Engineer: What is the target?

Analyst: It is a pentapeptide repeat-containing protein from Paenibacillus, possibly just one domain of it. The site is a helical stretch near the C-terminus and the loops around it. All structures and binding changes here are computed predictions, with no laboratory measurement behind them.

Engineer: The target sequence is: MNSGYGNSGDGNSGNRNSGDGNSGDGNSGHFNSANYSAGAFCSEEPPFLLFNKPSPISREDFENSNGYWICRRLRLVDNEGKSIEYKAAWATLWESLSNPEKIAVQAIPNFDADVFEVITGIRV

The starting design, a 64-residue minibinder, is: VEELFAELERLLREVERRHDREEARGFRAVYRAMARADRAGAGVYSPEVLRRFISYLRDDLASA

In silico complex, binder last:
Amino acid sequence: MNSGYGNSGDGNSGNRNSGDGNSGDGNSGHFNSANYSAGAFCSEEPPFLLFNKPSPISREDFENSNGYWICRRLRLVDNEGKSIEYKAAWATLWESLSNPEKIAVQAIPNFDADVFEVITGIRV
Amino acid sequence: VEELFAELERLLREVERRHDREEARGFRAVYRAMARADRAGAGVYSPEVLRRFISYLRDDLASA
Repeated sequence: MNSGYGNSGDGNSGNRNSGDGNSGDGNSGHFNSANYSAGAFCSEEPPFLLFNKPSPISREDFENSNGYWICRRLRLVDNEGKSIEYKAAWATLWESLSNPEKIAVQAIPNFDADVFEVITGIRV
Repeated sequence: VEELFAELERLLREVERRHDREEARGFRAVYRAMARADRAGAGVYSPEVLRRFISYLRDDLASA
């Protein structure tokens, strides 16, 4: 039984947990009371990483940024409800962007062109 | 980095002066966000990122 939504597992009282006995949000593990933990019996929120490095901005600030909202347009399902291959979806999004939008993505703090390519398949 | 930011601002002013386009406003918004982040004292942007921005602005001016 869970007391929240988007959970996978049992005994969670927060949202979007994967595992059992969590009381925070977004945990992937067990018996965590922090948010976004990937372990067990974690009471401290882990550092927010941006491009595999500690982020110089908060999660909230990133999620309010222009670069985030541009990337948020990524579509993994077409208008007919069929799945789109992940890197193909990125290619479609990228082609649709204006030059200011492309540089807005590249202006995400800690932006790393190699990491970006590993994830998206796009070489900037 | 300070020299690259100065060149960015110079080019951006020229882009804005030549036309009042949605793209010019978009570039200004990106520049403003980057400058604010850089003032926070962290080396958040590589010269490579700044040079790509400069390249975008130069391409815009060449196409005007």

The first variant is Phe27→Val/Met34→Ile, both in the binder's second helix. Phe27 rests against the target's Asn99, Pro100 and Ile103, and Met34 against its Ala107. What happens?

Analyst: It is predicted to bind far worse, and no reliable complex emerges. Both replacements are shorter and branch near the backbone, which may cost reach and helix stability, but their effects can't be separated.

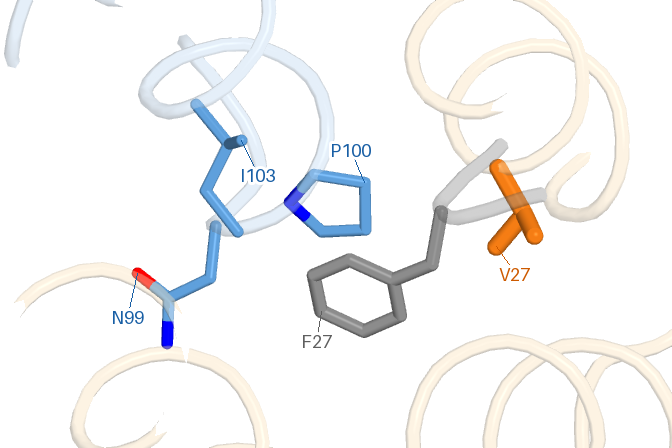
Phe27→Val beside the target's Asn99, Pro100 and Ile103, with the old side chain gray, the new one orange and target residues blue. The close-ups each come from a single predicted structure, whose polar contacts are dashed; the discussion ignores those that don't recur across predictions.

Engineer: What about Phe27→Ile alone, replacing that same ring?

Analyst: Predicted binding is again far worse, with no dependable placement on the target. A change here is enough on its own, which suggests that a compact aliphatic group can't cover the surface the ring does.

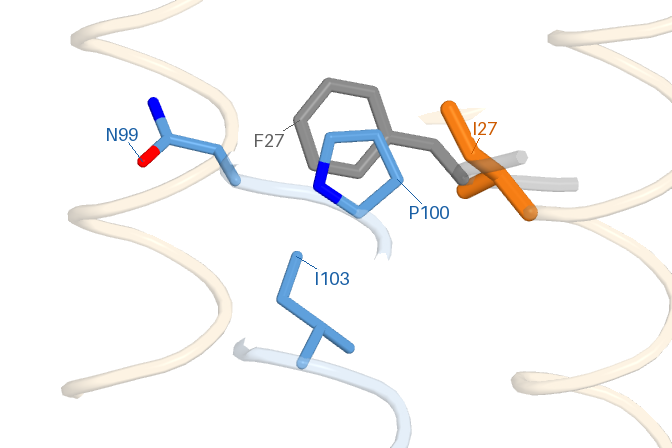
Phe27→Ile with the target's Asn99, Pro100 and Ile103.

Engineer: Next is Met34→Ala/Arg52→Leu. Met34 touches the target's Ala107. Arg52, in the third helix, hydrogen-bonds to the target's Gln106 and lies against both it and Val124.

Analyst: This pair is predicted to bind much worse, and its position on the target is uncertain. Alanine has little reach, and leucine's side chain can't hydrogen-bond. Either loss could be responsible.

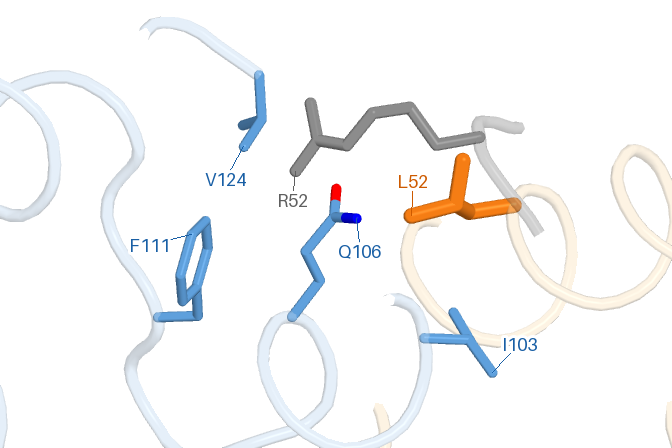
Arg52→Leu with the target's Ile103, Gln106, Phe111 and Val124.

Engineer: Gly26, in the second helix, only grazes the target's Pro100. How does Gly26→Leu fare?

Analyst: It is predicted to bind better. Leu26 nestles against the target's Asn66, Pro100 and Glu101, and the binder's Tyr45 gains contact with the target's Pro109. Leucine probably fills space that glycine leaves empty, and it also favors a helix more. This variant becomes the parent sequence, the one that changes are made on and judged against.

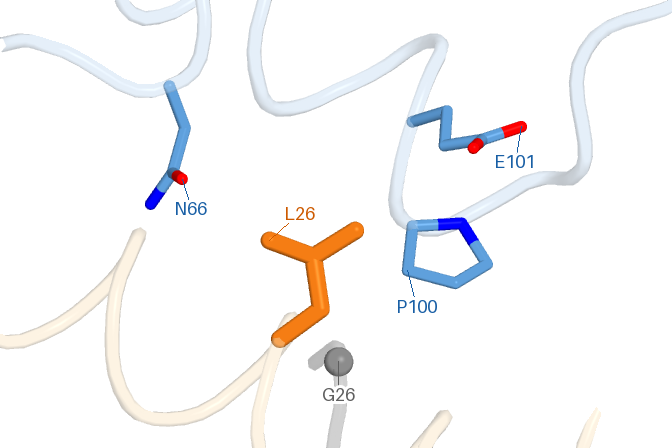
Gly26→Leu with the target's Asn66, Pro100 and Glu101.

Engineer: Phe53, in the third helix, leans on the target's Ile103. What does Phe53→Met do?

Analyst: The variant is predicted to bind far worse, with no trustworthy arrangement of the two proteins. Methionine is hydrophobic too, so the ring's rigid, flat shape may be what matters.

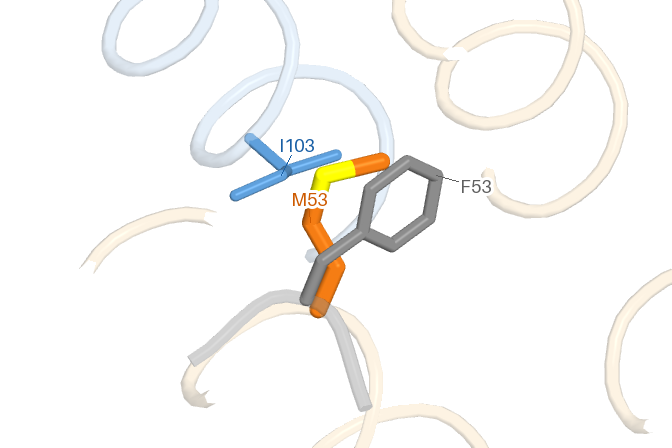
Phe53→Met near the target's Ile103, with the variant overlaid on the parent's pose.

Engineer: Now Phe27→Tyr/Ala37→Leu. Phe27 covers the target's Asn99, Pro100 and Ile103, while Ala37, farther along that helix, makes no lasting contact.

Analyst: Together they are predicted to bind better, and both enter the parent sequence. Tyr27 keeps all three contacts, and Leu37 reaches the target's Ile57 and Pro109. The binder's Val44 also settles against the target's Asn110, and its Asp60 hydrogen-bonds to the target's Asn99. Keeping a ring while covering more nonpolar surface is a plausible explanation, though neither change can claim the gain alone.

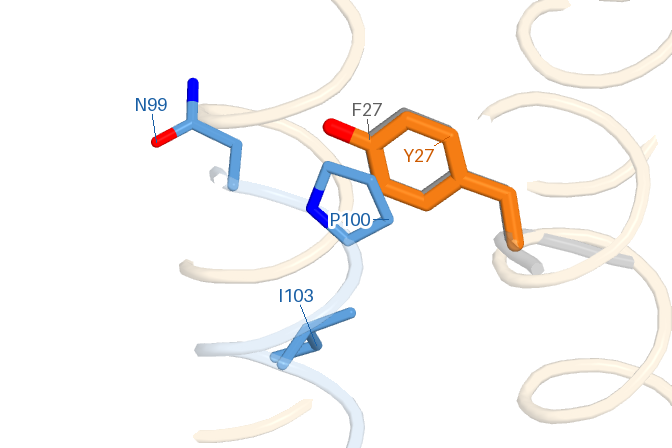
Phe27→Tyr with the target's Asn99, Pro100 and Ile103.

Engineer: And Ala6→Glu/Ala33→Ser, in the first and second helices? Neither alanine touches the target consistently.

Analyst: Predicted binding is about the same, so the parent sequence stands. The new residues make no regular contact either, which probably explains why the added polarity is tolerated.

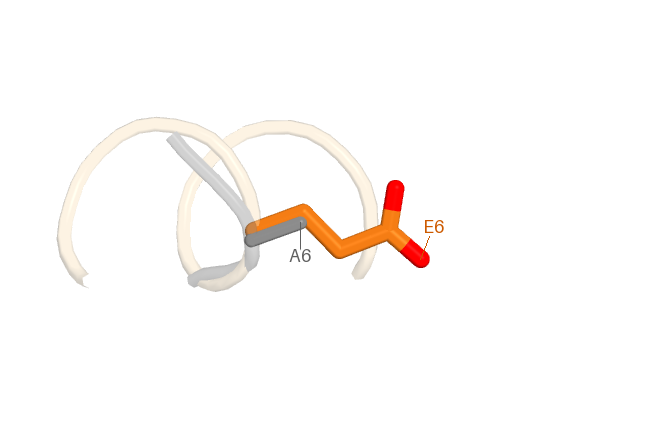
Ala6→Glu, with no target residue near enough to be drawn.

Engineer: Take Phe53→Leu, at the ring that meets the target's Ile103.

Analyst: That is predicted to bind far worse. Leu53 still touches the target's Ile103, and the binder's Leu57 now does too, but its Val30 loses that contact. Val44, in the binder's loop, loses both its packing and its backbone hydrogen bond with the target's Asn110. The smaller side chain seems to shift how the whole binder sits.

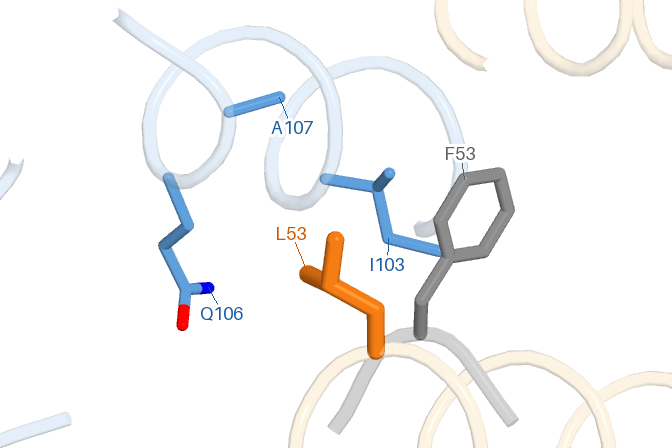
Phe53→Leu with the target's Ile103, Gln106 and Ala107.

Engineer: Tyr56, in the binder's third helix, lies across the target's Asn99, Lys102 and Ile103 and hydrogen-bonds to its Gln106. What about Tyr56→Leu?

Analyst: It is predicted to bind worse. Leu56 keeps only the target's Asn99 and Ile103, and the binder's Arg52 stops packing against the target's Gln106. Tyrosine likely suits this partly polar patch because it offers both a broad ring and a hydroxyl.

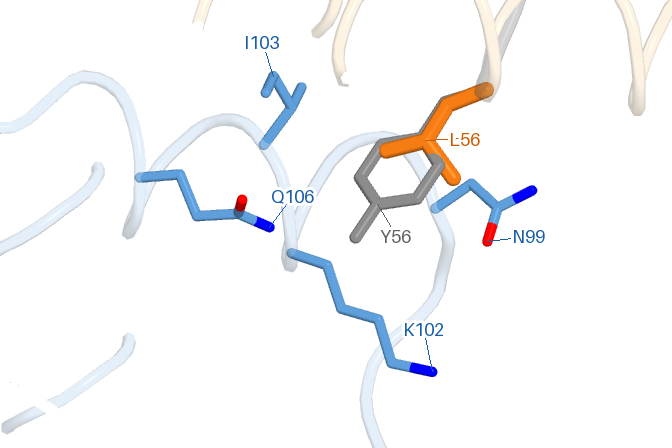
Tyr56→Leu with the target's Asn99, Lys102, Ile103 and Gln106.

Engineer: Glu23, early in the second helix, touches the target's Pro100. Does Glu23→Arg matter?

Analyst: The prediction hardly moves, and Glu23 stays. Arg23 touches the same proline, so the sign of the charge appears unimportant here.

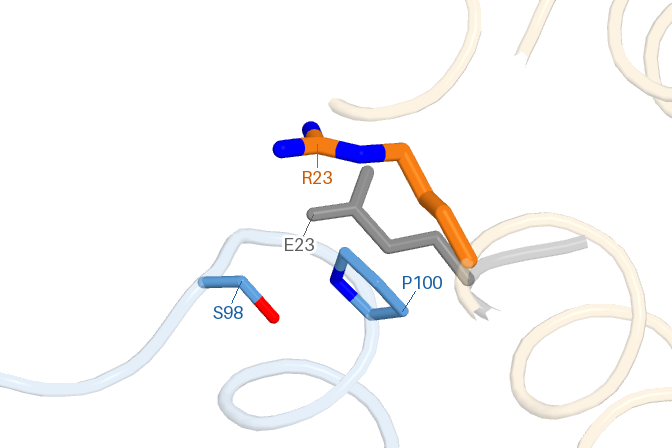
Glu23→Arg with the target's Ser98 and Pro100.

Engineer: Asp59, in the third helix, just brushes the target's Asn99. What comes of Asp59→Glu?

Analyst: It is predicted to bind about as well as the parent sequence and isn't kept. The longer Glu59 does hydrogen-bond to the target's Asn99, but a bond at the rim may gain little over bonding to water.

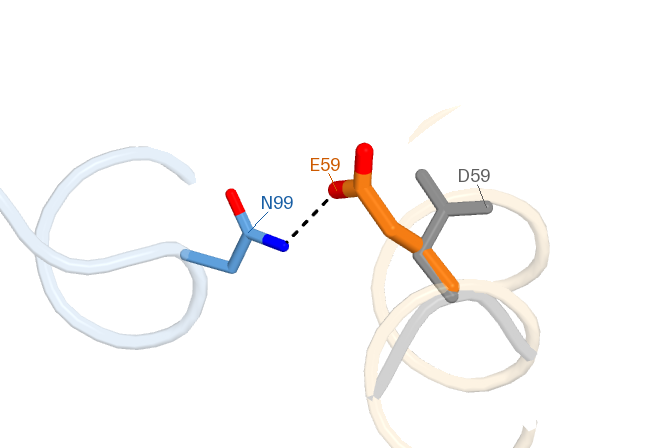
Asp59→Glu with the target's Asn99.

Engineer: And Glu23→Asp, shortening the side chain that meets the target's Pro100?

Analyst: Predicted binding is essentially unchanged, and the parent sequence remains. Asp23 still reaches the proline, so this contact apparently doesn't need glutamate's length.

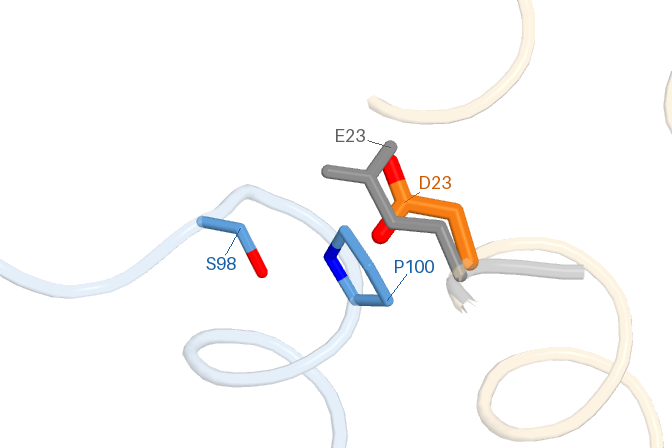
Glu23→Asp with the target's Ser98 and Pro100.

Engineer: Ala42, in the binder's loop, makes glancing contact with the target's Pro56. What does Ala42→Lys bring?

Analyst: No clear difference in predicted binding, so it isn't adopted. Lys42 lies against the target's Pro56, but the binder's Val44 loses its packing and backbone hydrogen bond with the target's Asn110. The gain and the losses may cancel.

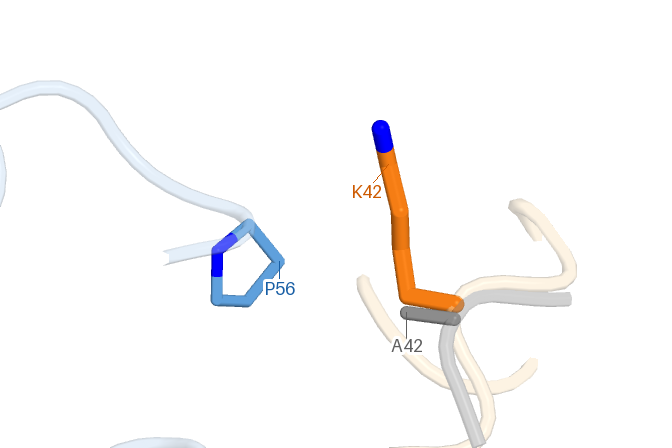
Ala42→Lys with the target's Pro56.

Engineer: Val49, in the third helix, skims the target's Ile103, Gln106 and Phe111. How about Val49→Thr?

Analyst: It is predicted to bind much like the parent sequence, which keeps its valine. Thr49 has a similar shape and the same faint contacts, so its hydroxyl probably disturbs little.

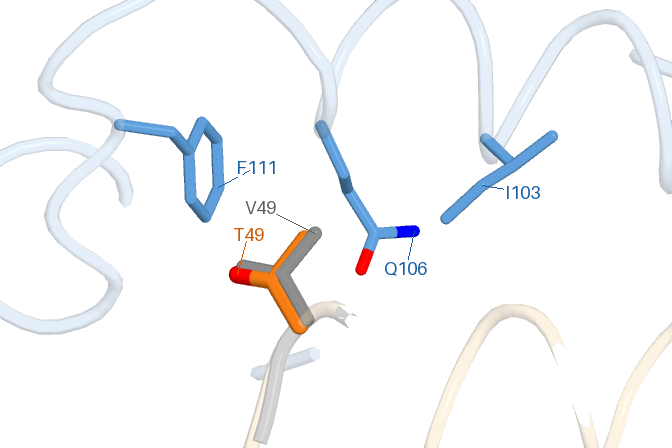
Val49→Thr with the target's Ile103, Gln106 and Phe111.

Engineer: Suppose they're combined as Ala42→Lys/Val49→Thr, replacing both of those light contacts.

Analyst: Predicted binding stays level, and the pair is left out. Lys42 again meets the target's Pro56, and Thr49 remains marginal. The binder's Val44 loses its hold on the target's Asn110, and its Arg52 no longer packs against the target's Gln106. The contacts don't explain why those losses cost so little.

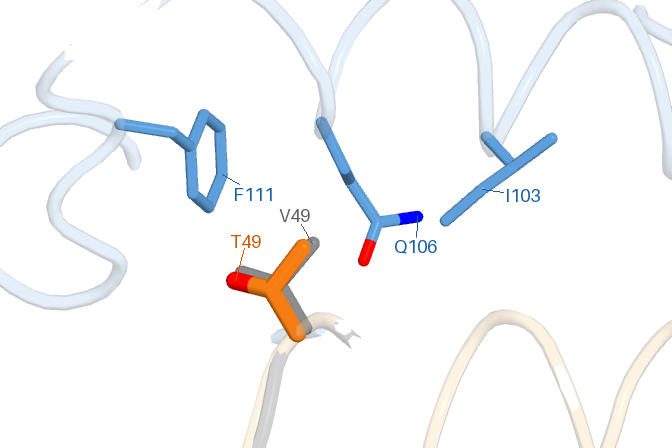
Val49→Thr, from the paired variant, with the target's Ile103, Gln106 and Phe111.

Engineer: Consider Tyr27→Met/Arg52→His. Tyr27 spans the target's Asn99, Pro100 and Ile103. Arg52 hydrogen-bonds to the target's Gln106 and rests on it and Val124.

Analyst: The pair is predicted to bind far worse. Met27 loses the target's Asn99, while His52 keeps the hydrogen bond and the Val124 contact but no longer packs on Gln106. The binder's Val30 leaves the target's Ile103, and its Tyr56 loses the target's Lys102 and the bond to Gln106. New contacts, from the binder's Leu37 and Tyr56 to the target's Pro56 and Pro100 respectively, don't compensate. Losing the ring at 27 fits the earlier results, but histidine may contribute too.

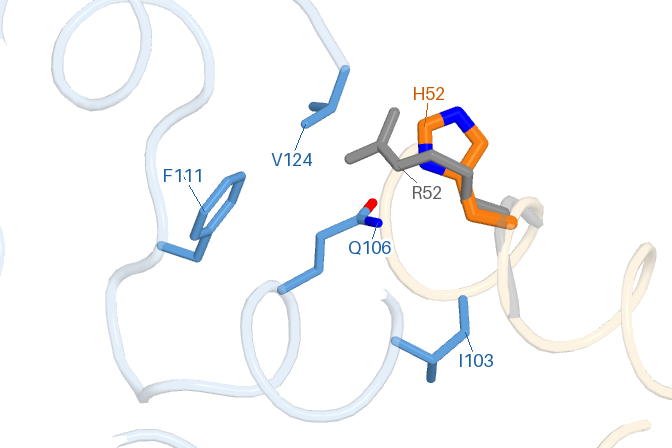
Arg52→His with the target's Ile103, Gln106, Phe111 and Val124.

Engineer: What about Glu23→Ala/Tyr56→Ile? Glu23 touches the target's Pro100, and Tyr56 engages its Asn99, Lys102, Ile103 and Gln106.

Analyst: This variant is predicted to bind worse. Ala23 scarcely reaches the proline. Ile56 keeps only the target's Asn99 and Ile103, and the binder's Arg52 loses its packing on the target's Gln106. That mirrors Tyr56→Leu, making the missing tyrosine the likelier cause, though alanine isn't tested alone.

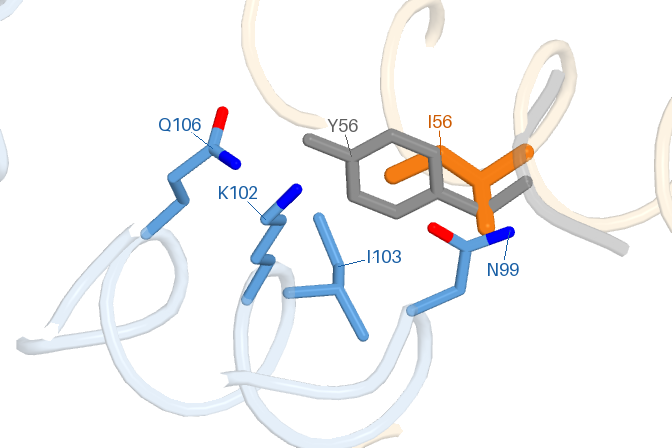
Tyr56→Ile with the target's Asn99, Lys102, Ile103 and Gln106.

Engineer: Leu26 sits against the target's Asn66, Pro100 and Glu101. What happens with Leu26→Asp?

Analyst: It is predicted to bind far worse. Asp26 retains only Pro100. The binder's Val44 and Tyr45 lose their packing on the target's Asn110 and Pro109 respectively, and its Asp60 no longer bonds to the target's Asn99. Aspartate offers less nonpolar surface, and its charge may be repelled by the target's Glu101.

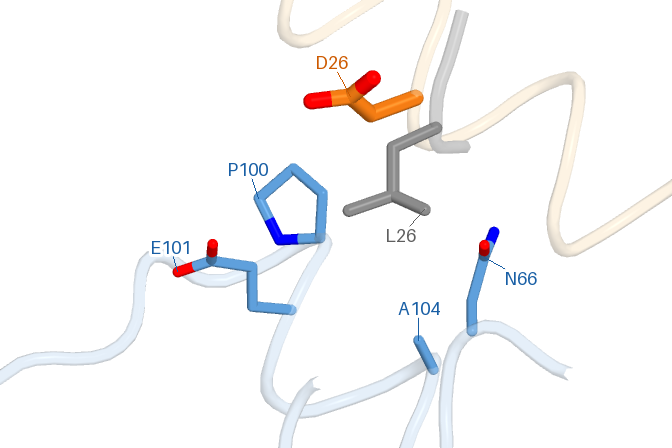
Leu26→Asp with the target's Asn66, Pro100, Glu101 and Ala104.

Engineer: And Phe53→Asp, where the ring rests on the target's Ile103?

Analyst: Predicted binding is far worse, with no convincing complex. Burying a charge against isoleucine is probably costly, and since methionine and leucine also fare badly, losing the ring may be enough by itself.

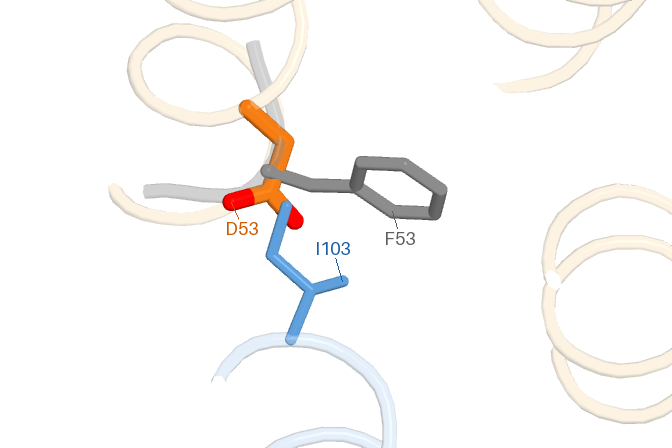
Phe53→Asp with the target's Ile103.

Engineer: Which design is best overall?

Analyst: The one carrying Gly26→Leu/Phe27→Tyr/Ala37→Leu. It is predicted to bind far better than the starting design, and its interface is modelled with confidence. Its sequence is: VEELFAELERLLREVERRHDREEARLYRAVYRAMARLDRAGAGVYSPEVLRRFISYLRDDLASA

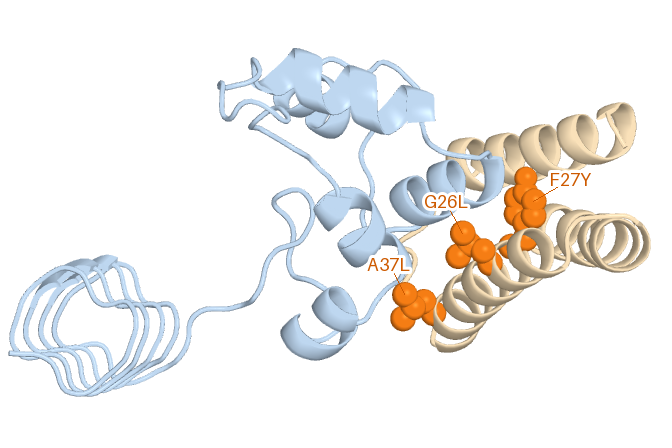
The whole final complex, with the target pale blue, the binder pale orange and the side chains that differ from the start as orange spheres.

Engineer: So what does this target want from a binder?

Analyst: The predictions favor aromatic rings around the target's Ile103: phenylalanine or tyrosine at binder position 27, phenylalanine at 53, and tyrosine at 56, where it also hydrogen-bonds to the target's Gln106. They favor leucine at 26, covering the target's Pro100 and its neighbors. Leucine at 37 reaches the target's Ile57 and Pro109, though its benefit is seen only alongside Tyr27.

The binder's Val30, Met34, Val44 and Tyr45 extend the interface along the target's helix and into its loops, while Arg52 and Asp60 add hydrogen bonds. Met34 and Arg52 look worth keeping, but they are only ever changed in pairs. Binder positions 6, 23, 33, 42, 49 and 59 tolerate polar or charged replacements without a predicted gain.

The predictions argue against trading any of the three rings for a nonaromatic side chain, even a hydrophobic one, and against aspartate at 26 or 53.